# Substitutions in a minibinder against sigma-70 region 4

The target, a sigma-70 region 4 domain-containing protein from Eubacteriales, presents a largely helical surface where hydrophobic side chains lie among acidic and polar ones. A binder has to cover the greasy patches while satisfying the neighbouring charges and hydrogen-bonding groups.

Target sequence: MSKSEFETVLSGLECVKRPVEDAVLRNLRLENLRGAITELDVQGQNLLSLRYSGELTMEEIGQIYGISRMAVSKRLKKLHEKLGSSVS

Starting binder, 74 residues: SEVIELIREGKPPFKIVKLFKKASKKERKAILKEGVKIVKEQKSESIRKIVIALAKVASGDPKMEAKALKQLAN

Co-folded model of the target and the binder:
Amino acid sequence: MSKSEFETVLSGLECVKRPVEDAVLRNLRLENLRGAITELDVQGQNLLSLRYSGELTMEEIGQIYGISRMAVSKRLKKLHEKLGSSVS
Amino acid sequence: SEVIELIREGKPPFKIVKLFKKASKKERKAILKEGVKIVKEQKSESIRKIVIALAKVASGDPKMEAKALKQLAN
Repeated sequence: MSKSEFETVLSGLECVKRPVEDAVLRNLRLENLRGAITELDVQGQNLLSLRYSGELTMEEIGQIYGISRMAVSKRLKKLHEKLGSSVS
Repeated sequence: SEVIELIREGKPPFKIVKLFKKASKKERKAILKEGVKIVKEQKSESIRKIVIALAKVASGDPKMEAKALKQLAN
């Protein structure tokens, strides 16, 4: 996952971010996110790669796995929850 | 494109990845989207693995690329 893709994921996870947070705290969160992604199992890393690096829609990812768009959405939600706990 | 034809013909994954890396960012996105269609049409596990590996290579992260290549060698 590229640096800009990490920043996109981090931005979505920072909805409760403090208004006065500086660049040092943001860099620590990016490093925590990178570490959390590295520790994911193969399925989690594949899913993130397809969604953010491949820029595929949830429907397209579902076509790869033979599952519904909703099933992909649920998997991404669980993955985002796991990643969110690692960057807080 | 040549990468898409190689995917459809089931050519060795190493050559597909090598050519994919030479493609522009726009071409890589098109290759991935067409790869999804091929996976759906053929329901091939080997082509599915190739498409997933190409998404990992598209990250630009050398660690992700190495993992993708290792999985394709199996």

All structures and binding changes here are computational predictions, unconfirmed by measurement. Each variant is built on and compared with the best design so far, called the template. Substitutions are always in the binder.

## K to E at position 29, V to F at position 36

Binder K29 forms a salt bridge with target E55, while V36 nestles against target L56, E60, Q63 and I64. The variant is expected to be a much weaker binder. No reliable complex emerges; charge repulsion and crowding by the ring are both plausible causes.

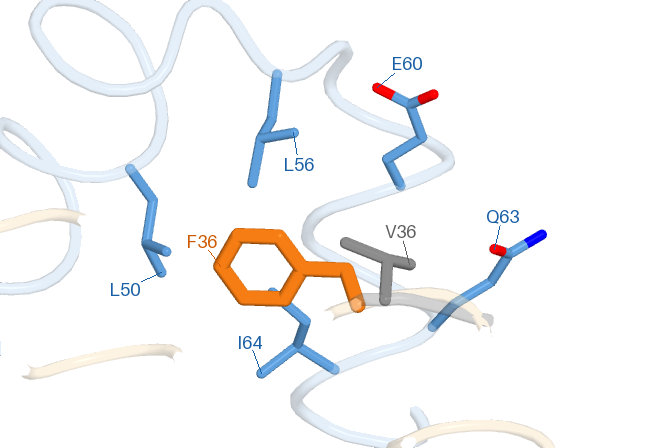
V to F at position 36, overlaid on the template's pose near target L56, E60 and I64, with old side chain gray, new orange and target blue. These views use one predicted model apiece and draw its polar contacts as dashes; the text follows the consensus of the predictions, so the two can differ.

## S to I at position 59, D to E at position 61

In a binder loop, S59 hydrogen-bonds to the backbone of target M1 and S2, and D61 grazes M1. This pair underperforms badly in silico. Its placement is uncertain, perhaps because isoleucine removes a hydroxyl and adds bulk.

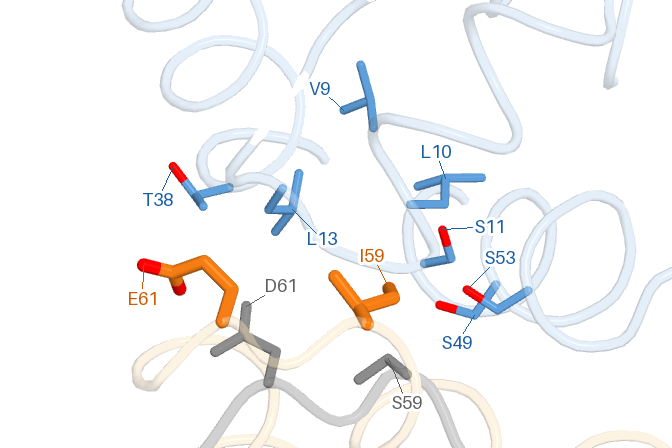
S to I at position 59 and D to E at position 61, with target residues including T38, S49 and S53.

## L to E at position 32, V to T at position 36

Binder L32 rests on target G54, and V36 on the patch around target L56. The substitutions are expected to reduce affinity sharply. No dependable pose results, possibly because both put polar groups where hydrocarbon met the target.

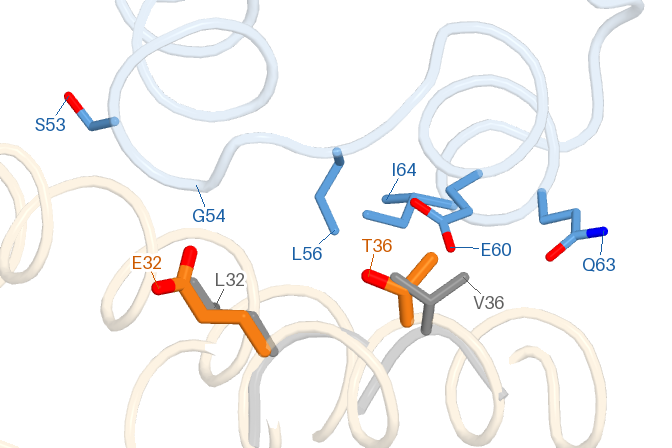
L to E at position 32 and V to T at position 36, overlaid on the template's pose near target G54, L56 and I64.

## K to Y at position 29, K to Q at position 56

Binder K29 pairs with target E55, and K56 lies along target N46, hydrogen-bonding to it. The variant underperforms in silico. Y29 touches target G54 and hydrogen-bonds to E55, Q56 keeps the N46 bond, and binder K33 gains contact with target L56. These may not repay the lost salt bridge.

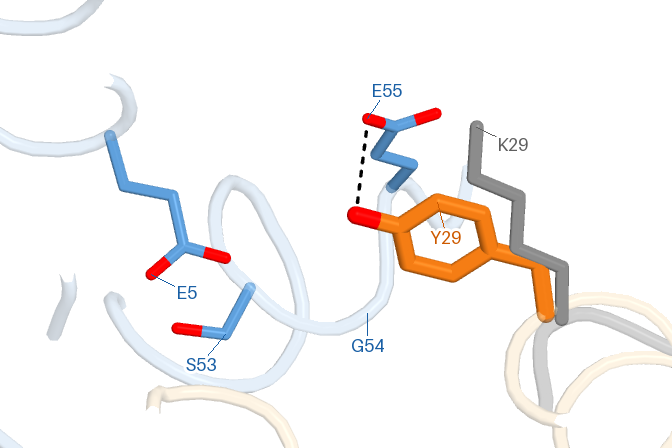
K to Y at position 29, beside target G54 and E55.

## R to E at position 48, K to L at position 56

Binder R48 leans on target I64, and K56 bonds to target N46. A far weaker binder is expected. Without a credible pose the cause is unclear, though losing positive charge may be costly near an acidic surface.

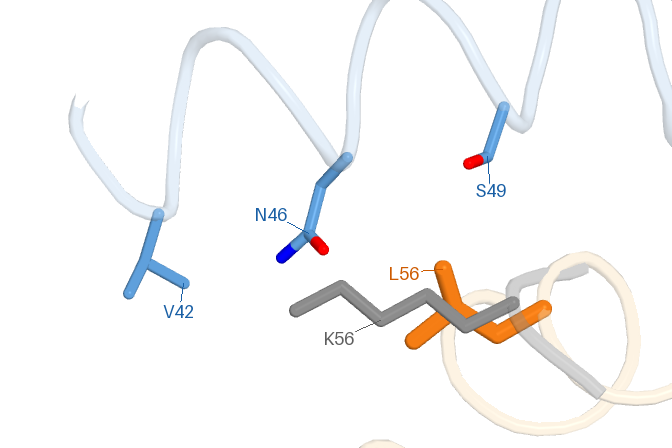
K to L at position 56, with target V42, N46 and S49.

## V to L at position 36, I to L at position 52

Binder V36 meets the patch around target L56, while I52 sits among target N46, L50, I64 and Y65. In silico, the variant underperforms severely. The complex is poorly defined although both residues stay hydrophobic, suggesting that shape matters at one or both sites.

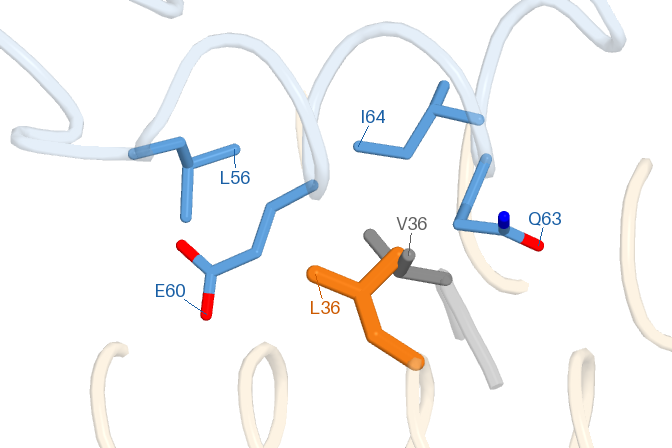
V to L at position 36, with target L56, E60, Q63 and I64.

## K to Q at position 43, K to L at position 63

Neither binder lysine makes lasting contact with the target. The pair is expected to enhance affinity and becomes the template. Neither new side chain engages the target consistently, so contacts do not explain the gain.

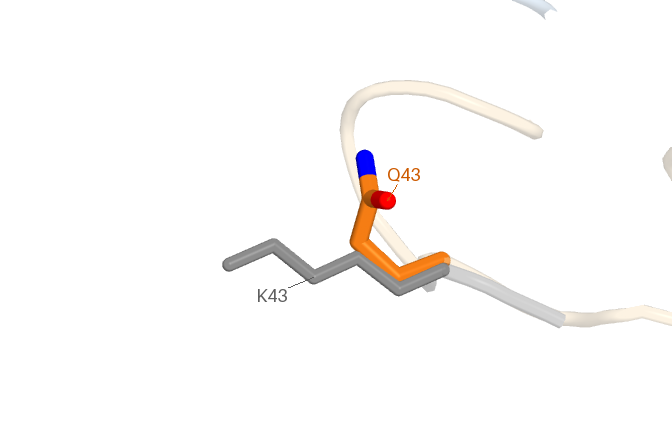
K to Q at position 43, with no target residue near enough to show.

## K to G at position 56, K to L at position 67

Binder K56 and K67 hydrogen-bond to target N46 and Q45, respectively. This variant outperforms the template in silico and replaces it.

L67 now lies against target Q45, and the backbones of G56 and binder A55 hydrogen-bond to target S53. Binder Q43 bonds to the target Q63 backbone and R48 reaches target Y65, while I52 leaves target I64 and A55 leaves target S49. Removing the side chain at 56 may let the helix settle closer, although neither substitution is tested alone.

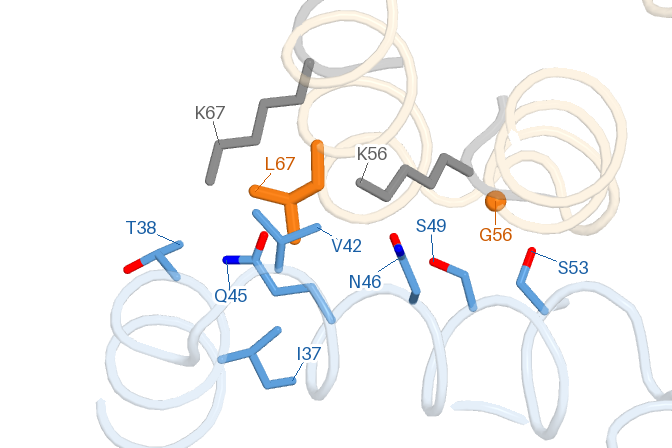
K to G at position 56 and K to L at position 67, with target Q45, N46, S49 and S53.

## V to I at position 17, N to Q at position 74

Both binder residues lie outside the interface. Predicted affinity is essentially unchanged, and the template stays. The conservative replacements also make no persistent contact, which probably accounts for the tie.

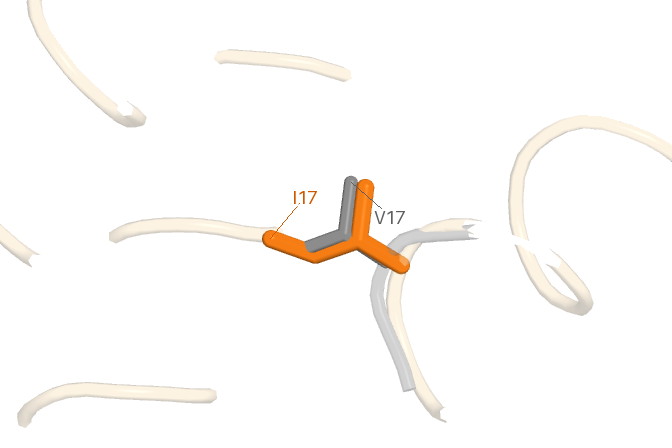
V to I at position 17, with no target residue close enough to draw.

## Q to E at position 43, L to A at position 63

In the current template, binder Q43 bonds to the target Q63 backbone, and L63 covers target R34 and I37. The change is expected to reduce affinity. E43 loses the bond, A63 only brushes R34, and binder M64 leaves target L48. Glutamate lacks the amide donor and alanine the reach, so either could contribute.

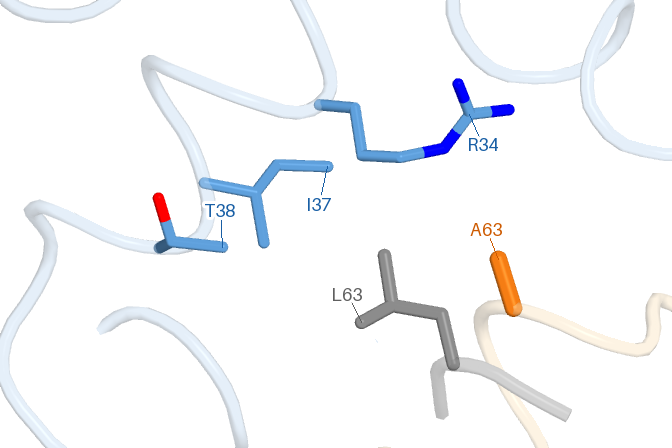
L to A at position 63, with target R34, I37 and T38.

## D to S at position 61, L to F at position 67

Binder D61 now forms a salt bridge with target R34, and L67 touches target Q45. The variant is expected to be a weaker binder. S61 bonds to the target M1 backbone instead, and F67 spreads across target I37, T38 and Q45, while binder Q71 loses its bond to Q45. The lost polar interactions may outweigh the broader packing.

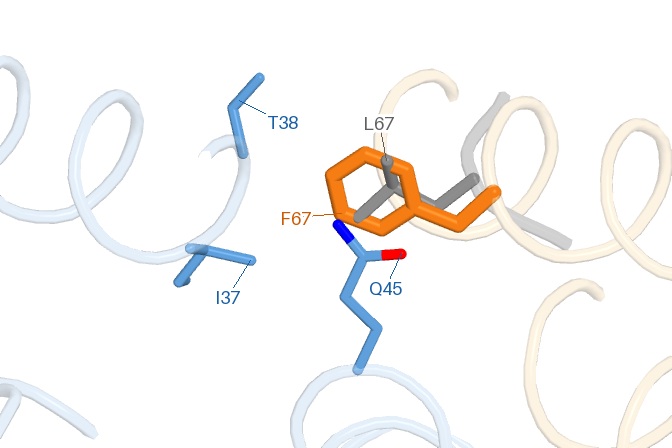
L to F at position 67, with target I37, T38 and Q45.

## G to Q at position 56, Q to L at position 71

Binder G56 bonds through its backbone to target S53; Q71 touches target V42 and hydrogen-bonds to Q45 and N46. A large reduction in affinity is expected.

Q56 bonds to target N46 and touches S49, but L71 disengages. Binder A55 and S59 lose hydrogen bonds to target G54 and S53, respectively, and R48 leaves target Y65. A side chain at 56 may push the helix away, and leucine cannot replace the amide's bonds.

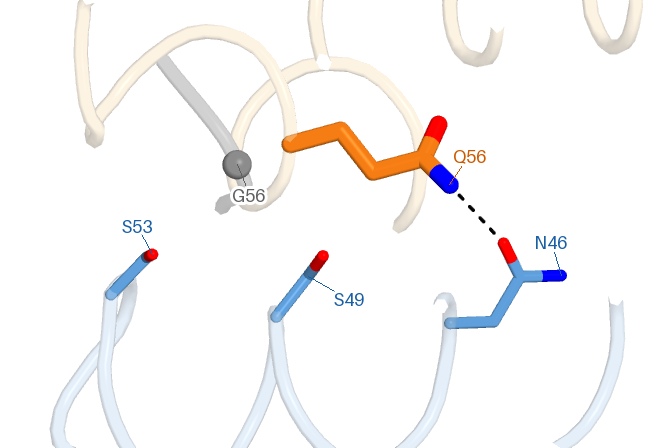
G to Q at position 56, with target N46, S49 and S53.

## L to F at position 32, V to I at position 39

Binder L32 contacts target G54, and V39 contacts target I64. The variant underperforms by a wide margin in silico. Both replacements keep those partners and binder I52 regains I64, but binder Q43, R48 and A55 lose their links to target Q63, Y65 and S53, respectively. The added bulk probably shifts the binder.

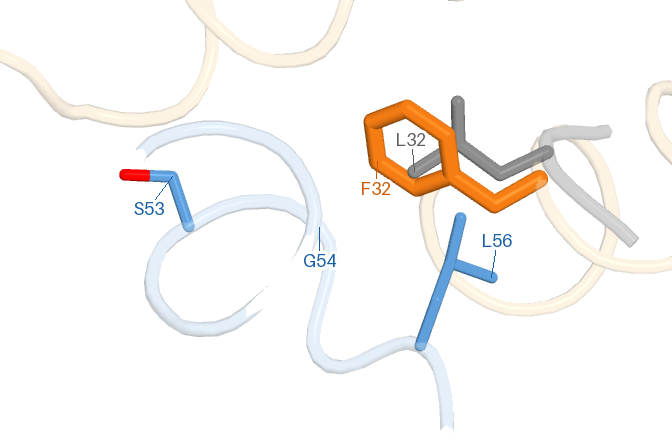
L to F at position 32, with target S53, G54 and L56.

## L to M at position 63, Q to D at position 71

Binder L63 lies on target R34 and I37, and Q71 bonds to target Q45 and N46. Weaker binding is expected. M63 adds target F6 and T38, and binder M64 trades target L48 for F6, but D71 merely skims target V42 and N46. Aspartate, shorter and lacking a donor, likely cannot sustain glutamine's bonds.

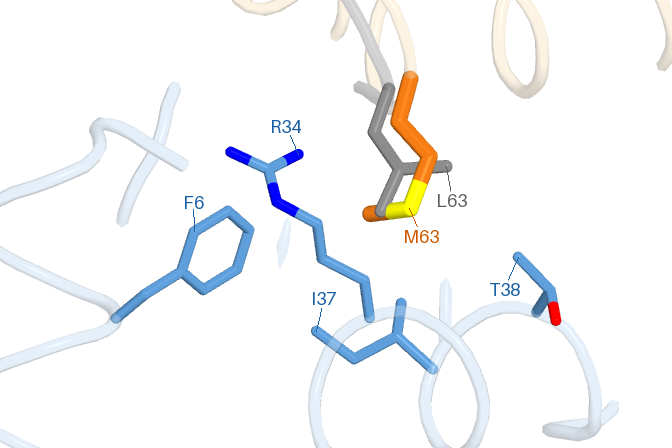
L to M at position 63, with target F6, R34, I37 and T38.

## R to M at position 48, L to E at position 67

Binder R48 hydrogen-bonds to the target I64 backbone and lies against I64 and Y65; L67 meets target Q45. These substitutions are expected to reduce affinity greatly. No trustworthy pose remains, perhaps because methionine cannot donate that bond or glutamate brings charge to a packing site.

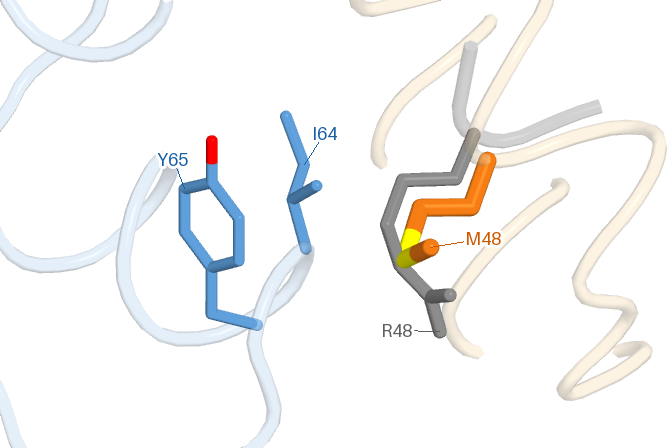
R to M at position 48, with target I64 and Y65.

## I to Y at position 52, Q to T at position 71

Binder I52 fits against target N46, L50 and Y65, while Q71 bonds to target Q45 and N46. The variant is expected to be a considerably weaker binder. Its position is unresolved; tyrosine may be too large and threonine too short.

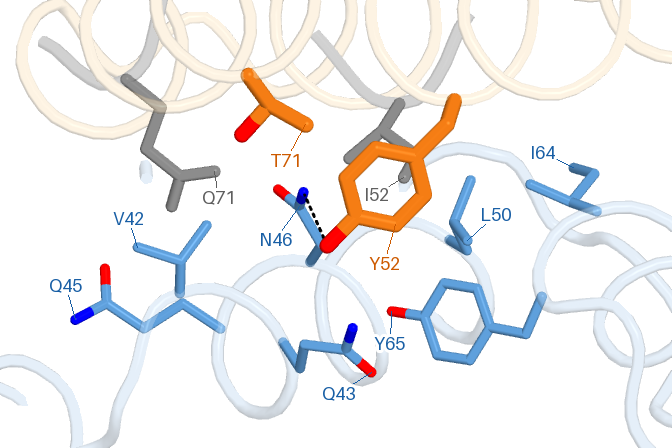
I to Y at position 52 and Q to T at position 71, with target Q45, N46, L50 and Y65.

## What the target wants from a binder

The best design carries Q43, G56, L63 and L67 in place of lysines. It far outperforms the starting binder in silico, with a confidently modelled interface.

Final binder: SEVIELIREGKPPFKIVKLFKKASKKERKAILKEGVKIVKEQQSESIRKIVIALAGVASGDPLMEALALKQLAN

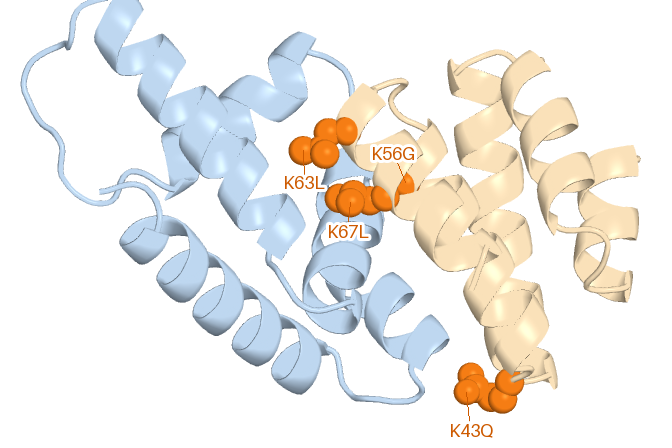
The final complex, with target pale blue, binder pale orange and substituted side chains as orange spheres.

The predictions favor closely fitting aliphatic side chains at the centre: binder L32, V36, V39 and I52, over target G54, L56, I64 and L50. Beside these they favor glycine at 56, with binder A55 and S59 bonding around target S53, and leucines at 63 and 67 against target I37 and Q45.

At the rim, they favor complementary charges, with binder K29, K33 and D61 facing target E55, E60 and R34. They also favor long hydrogen-bond donors: binder Q43 and R48 for the target backbone at Q63 and I64, and binder Q71 for target Q45 and N46.

The predictions disfavor enlarging, reshaping or adding polarity to the central residues, restoring a side chain at 56, and removing the rim's salt bridges or donors. Because substitutions come in pairs, each single-position preference remains an inference.